Side chain swaps in a nanobody against Rhodobacterales acetolactate synthase

The starting design was a 126-residue nanobody, modelled with all three CDR loops against acetolactate synthase from Rhodobacterales, possibly just one domain of it. Structures and outcomes here were all computed, with no experiment behind them. Numbering runs sequentially along each chain, without an antibody scheme.

Target: MHLSDVLLDNNPGELWVRFRFIAPKIGSDIGRIGYDVASVDMEHLCQTLAVTYVAKYELDAARVVISLSDRPIEFGRTSPDATQFFEAYRLEQSRCIWEGL

Starting design: QVQLQESGGGLVQAGGSLRLSCAASGGTSGIGQMAWFRQAPGKAREFAAGIQVLEGPTDYEDSVKGRFTISRDNAKNTMYLQMNSLKPEDTAVYYCAAIESGEWIPNVSASEVDYWGKGTQVTVSS

Predicted complex (target, then binder):
């Protein structure tokens, strides 16, 4: 698993900071990591990497979005066979509060 | 509890266009995917188009690809279905659907839907 992109996205009308990861095992035939397991990893990435990044750059993030994809996908594009997981968080006192939608 | 309200249905001639809207309200945290389903007279309710609400991957049933476009306005918490080049076989009640999962599920089945709207009628005359 590795970080592919960090995007500062104001298109939603507020700042969303997107941490986009490549995680081949979520789409693997053997030893596949399912969403339930991956959601724990995404919360951990928010709490460690995202909190640190937002604090370092003094960002006024309305949301943090963590995304996992089994393959590289350009932001805003659809890949029919890709496996993708998404989580959104609000930062409250340096804690990631899961918010989804 | 999540509430979904569709609008924009109506009567249109073949070849015409309509834009459907679905406003989501209530406890919408945890909704990761939304979709449009449709139910033609005498048929089961079937998937038409779906969208991931955070990043926007989309999926379409084959018969609507290239004619329908699903989109979302996150600021308004509203999903849209732009329907172009409408055909009489597109006549149906169109339902907004919401799914509580961060897992992107292409061609989601009706059994995976957590919340349904009341539906809006689309009638396409020849």

In CDR1, T28 and I31 rested on the target's terminal L101. CDR2 gathered around the target's F86, with binder L54 also reaching target W16, V65, E87 and A88, and binder E55 forming a salt bridge to target R20. In CDR3, G102 and W104 made backbone hydrogen bonds to the target strand at F86 and Q84. Each step began from the running best.

With G to A at position 102, the binder likely ranked below the running best. The glycine backbone had hydrogen bonded to target Y35 as well as F86. Alanine kept the F86 bond and leaned on target Y35 and E87, but the Y35 bond disappeared, as did binder E103's packing on that ring. Even a methyl group seemed to disturb the fit, and the swap was dropped.

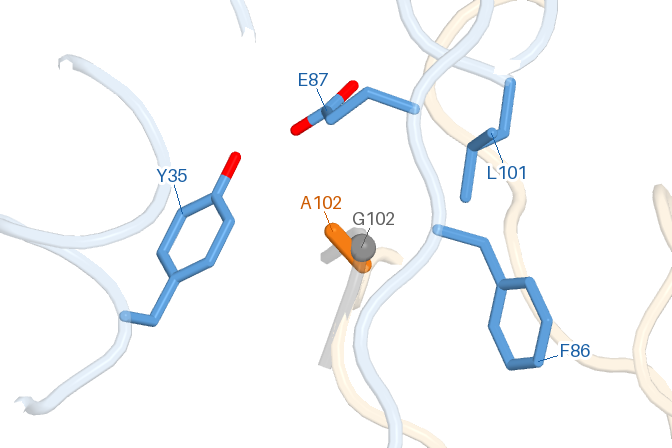
G to A at position 102 near target Y35, F86, E87 and L101, with the old side chain gray, the new one orange and target residues blue. The close-ups each come from a single predicted structure, whose polar contacts are dashed; a bond that most other predictions lack is treated as absent in the text.

With T to V at position 28 and G to T at position 102, the binder was expected to bind much less tightly. No reliable pose emerged. Valine removed a hydroxyl beside target L101, and threonine put a branched side chain where alanine had already hurt. I suspected position 102, though the two effects could not be separated.

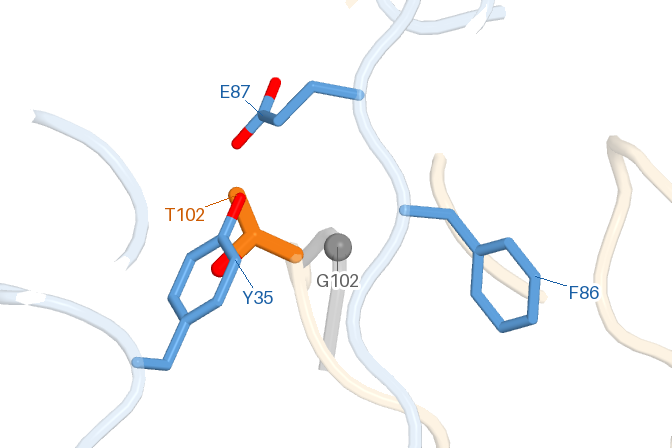
G to T at position 102, laid onto the earlier design's pose, with target Y35, F86 and E87.

The model suggested that G to V at position 102 left affinity far lower than before. The complex could not be placed with confidence. This swap came alone, so a branched residue here was enough to do the damage, probably by crowding the backbone's approach to target Y35 and F86.

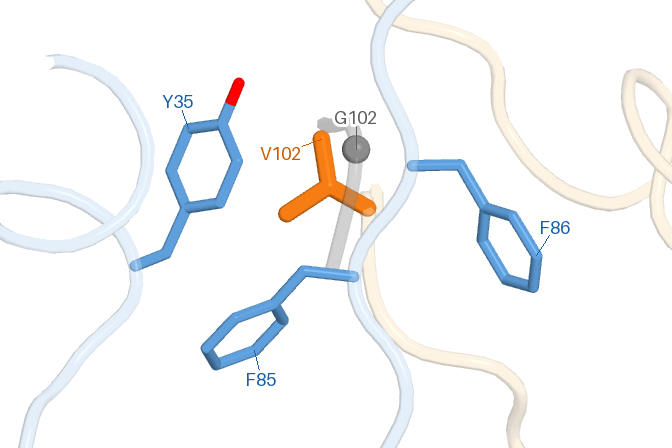
G to V at position 102, with target Y35, F85 and F86.

With E to F at position 55, the binder likely ranked far below the running best. Glutamate had lain against target F75 and F86 while pairing with R20. A ring might look suited to those aromatic neighbours, but it added bulk and could accept no hydrogen bond. Either might explain why no convincing pose was found.

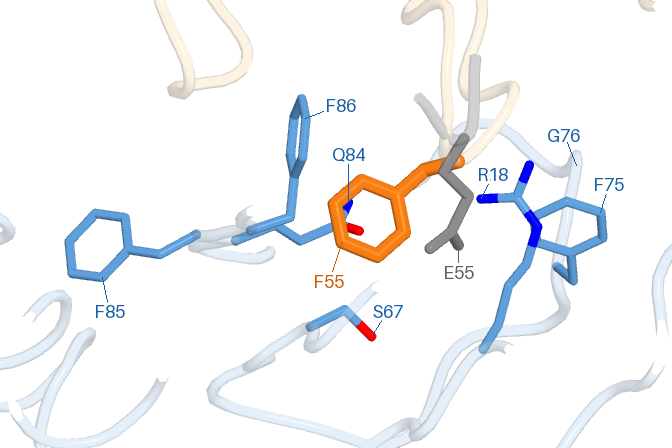
E to F at position 55, with target residues including R18, F75, G76 and F86.

With Q to E at position 52, the binder was expected to bind much less tightly. Glutamine had rested on target F86, and the variant had no dependable pose. The swap added a negative charge with hardly any change in shape, and that one contact did not explain so large a drop.

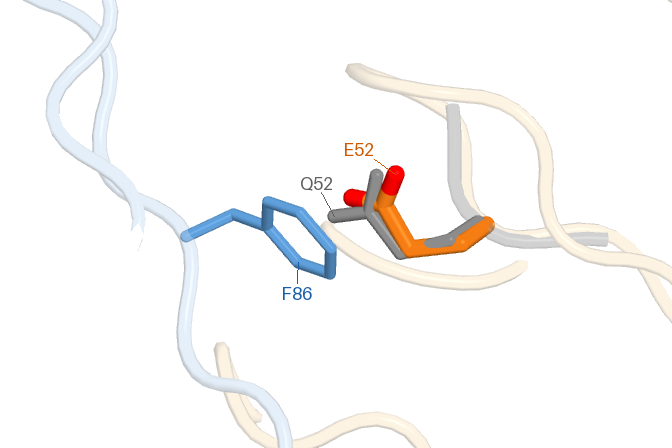
Q to E at position 52, beside target F86.

The model suggested that L to F at position 54 with S to D at position 101 left affinity far lower than before. Leucine had fitted among target W16, V65, F86, E87 and A88, where a rigid ring may have been too big. The serine had only grazed target Y35. With two swaps and no trustworthy pose, the cause stayed open.

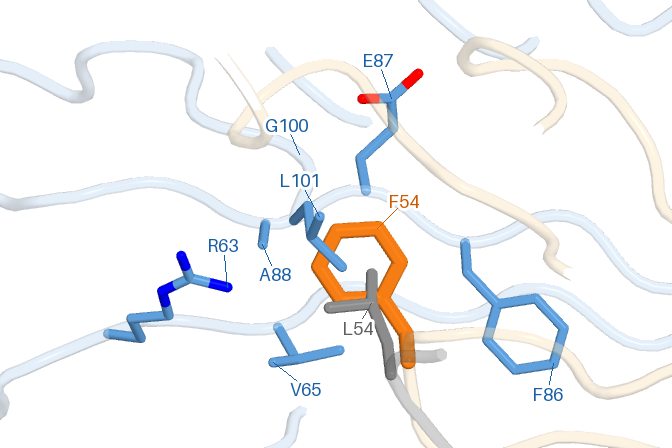
L to F at position 54, laid onto the earlier design's pose, with target residues including V65, F86, E87 and A88.

With G to R at position 30 and G to A at position 102, the binder likely ranked far below the running best. Glycine 30 had only skimmed the target's tail, whereas arginine lay on target W98, hydrogen bonded to Y35 and formed a salt bridge with E87. However, alanine again lacked the Y35 bond, and binder V53, E103 and W104 lost packing on target L101, Y35 and Q84, respectively. Attractive new contacts evidently did not guarantee a better interface overall.

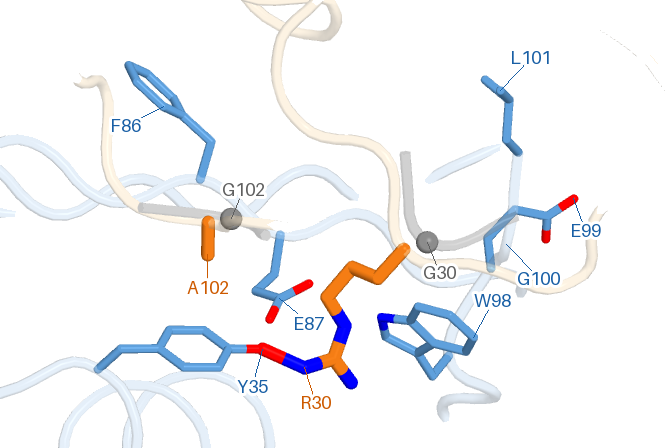
G to R at position 30 and G to A at position 102, with target residues including Y35, F86, E87 and W98.

With G to L at position 102, the binder was expected to bind much less tightly. No credible pose was found. Leucine branches farther from the backbone than valine, so the trouble near target Y35 and F86 looked like a general lack of room. The starting design remained the running best.

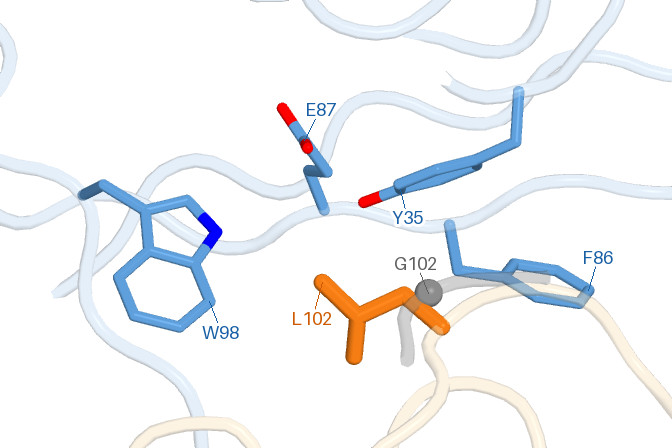
G to L at position 102, with target Y35, F86, E87 and W98.

The model suggested that S to F at position 29 with G to R at position 30 left affinity higher than before. Both old residues had barely reached the target's tail. Now F29 made a backbone hydrogen bond with target L101, and R30 lay against target W98, an aromatic surface that suits arginine's long chain and flat, charged tip. Binder E55 and W104 gained hydrogen bonds to target G76 and T78, while binder T58 lost its bond to T78 and N74 left target W16. Both swaps were carried forward, with neither one's contribution isolated.

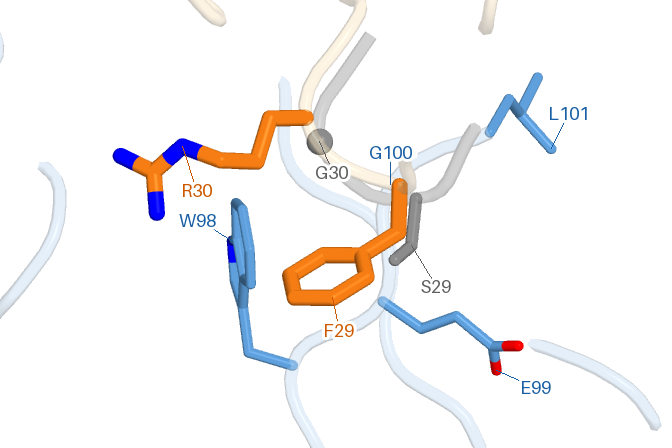
S to F at position 29 and G to R at position 30, with target W98, E99, G100 and L101.

With L to T at position 54, P to I at position 57 and D to N at position 114, the binder likely ranked above the running best. Threonine covered less of the target than leucine, but kept the packing on W16 and V65 and the backbone bond to R18. Isoleucine retained proline's contacts with target G76, T78 and F86 and added R77. Position 114 had no lasting contact either way, and binder W104 lost its hold on target T78 and its packing on Q84. CDR2 may have settled better against the target loop, though the credit belonged to the set. All three swaps were kept.

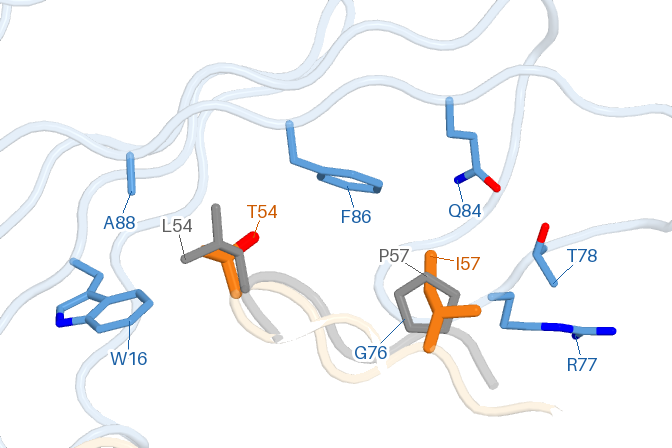
L to T at position 54 and P to I at position 57, with target residues including W16, G76, R77, T78 and F86.

With G to A at position 26, T to V at position 54 and W to E at position 104, the binder was expected to bind much less tightly. The pose became uncertain. Glycine had only brushed target L101, and valine matched threonine's shape near target V65 without its hydroxyl. Glutamate replaced a large aromatic whose backbone had bonded to target Q84. That was the most drastic chemical change, but any of the three could have mattered.

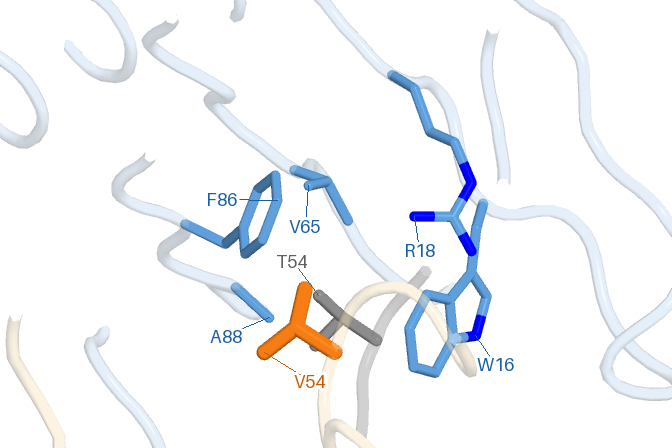
T to V at position 54, with target W16, R18, V65, F86 and A88.

The model suggested that Q to E at position 52, tried on the current running best, left affinity higher than before. Glutamate rested on target F86 just as glutamine had, and binder V53 picked up target G100. The same swap had fared very badly in the starting design. The contacts did not account for the reversal, but its value apparently depended on the intervening swaps, perhaps those nearby at 54 and 57. It was carried forward.

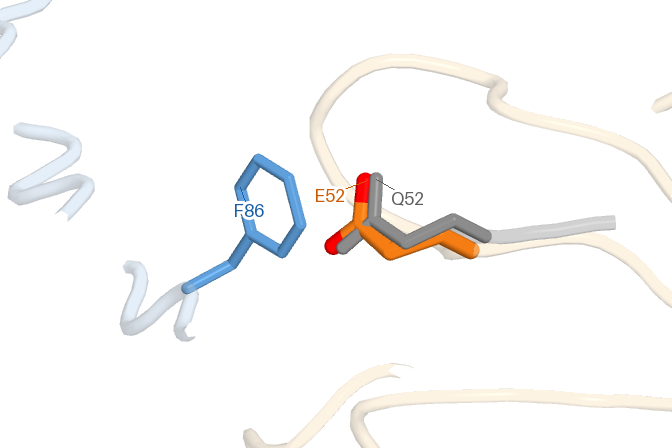
Q to E at position 52, with target F86.

With R to H at position 30, M to V at position 34 and G to P at position 102, the binder likely ranked far below the running best. Histidine stayed on target W98, and valine lost methionine's faint touch on target L101. Proline pressed on target Y35, M42 and F85 and kept the F86 bond, but the Y35 bond and binder E103's packing there vanished, as they had with alanine. Binder V53 and N74 also lost contacts. Position 102 was again a plausible culprit, though not an isolated one.

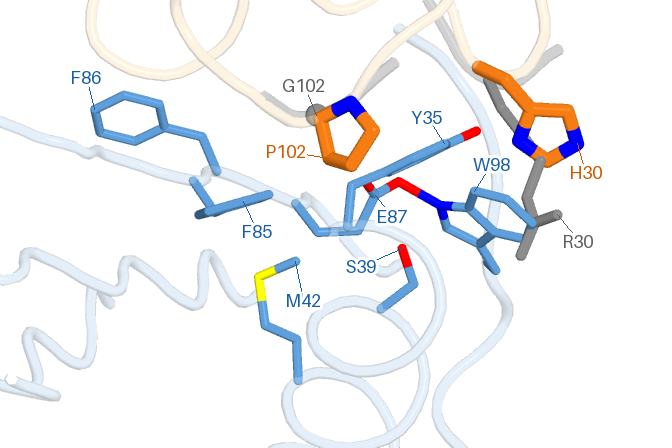
G to P at position 102 and R to H at position 30, with target residues including Y35, M42, F85, F86 and W98.

With I to M at position 31, E to Y at position 55 and G to F at position 102, the binder was expected to bind much less tightly. No clear pose formed. Isoleucine had rested on target L101, and glutamate had hydrogen bonded to the target's G76 backbone. Rings now occupied two positions where bulky replacements had already fared badly alone, so this said little about methionine.

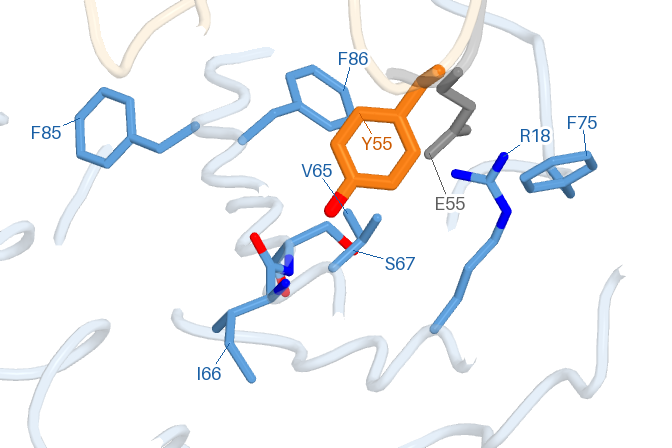
E to Y at position 55, laid onto the earlier design's pose, with target residues including R18, V65, F75 and F86.

The model suggested that F to M at position 29 with E to K at position 52 left affinity far lower than before. The variant could not be docked reliably. F29 by then touched the target's tail only lightly, while E52 sat on target F86. Reversing a charge so near the centre of the interface seemed the likelier cause, but was not tested alone.

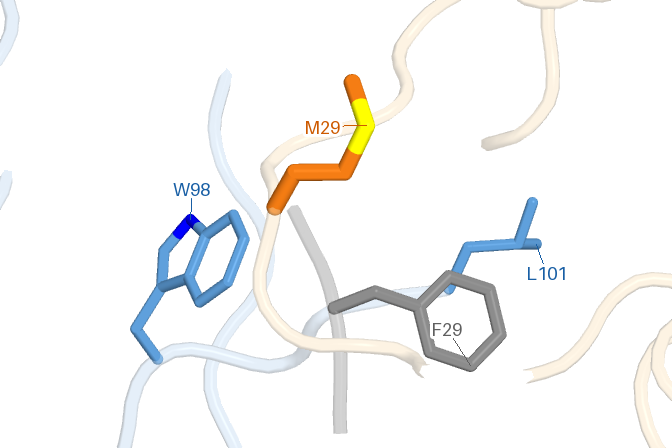
F to M at position 29, with target W98 and L101.

With E to G at position 52, T to L at position 54 and S to A at position 101, the binder likely ranked far below the running best. Glycine gave up the contact with target F86, and alanine lost serine's slight touch on target Y35. Leucine spread over target W16, F86, E87 and A88, yet binder E55 lost its bond and packing at target G76, and binder V53 left target G100. Wider coverage at 54 apparently could not make up for the losses around it, and the swaps were dropped.

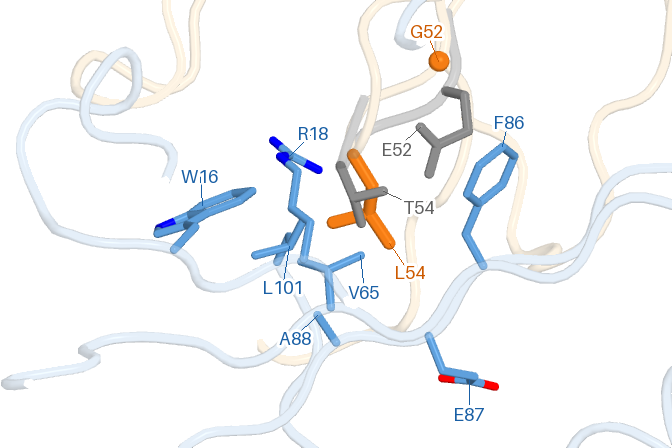
T to L at position 54 and E to G at position 52, with target residues including W16, R18, F86, E87 and A88.

The best design overall came from step twelve and carried F29, R30, E52, T54, I57 and N114. It had a confidently modelled interface and was predicted to rank far above the start.

Final design: QVQLQESGGGLVQAGGSLRLSCAASGGTFRIGQMAWFRQAPGKAREFAAGIEVTEGITDYEDSVKGRFTISRDNAKNTMYLQMNSLKPEDTAVYYCAAIESGEWIPNVSASEVNYWGKGTQVTVSS

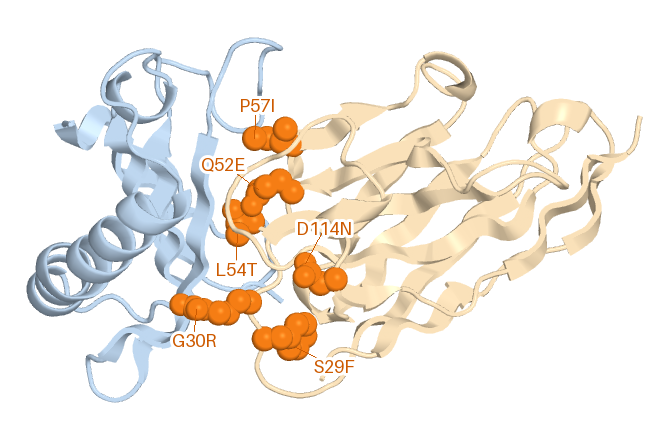
The whole final complex, with the target pale blue, the binder pale orange and side chains that differ from the start as orange spheres.

For this target, the predictions favored a binder gathered around target F86, with glycine at 102 letting the backbone bond to target Y35 and F86, flanked by E103 on target Y35 and F85 and W104 at target Q84. In CDR2 they favored glutamate at 55 against target F75 and G76, and a compact threonine at 54 by target R18 and V65 together with a hydrophobic isoleucine at 57 along target R77 and T78. Glutamate at 52 helped only after the other retained swaps were in place. At the target's tail, the favored arrangement was R30 on W98, introduced with F29, and aliphatic I31 and V53 on L101. The predictions argued most clearly against any side chain at 102 and a ring at 55, and more tentatively against a ring at 54, lysine or glycine at 52, and glutamate at 104.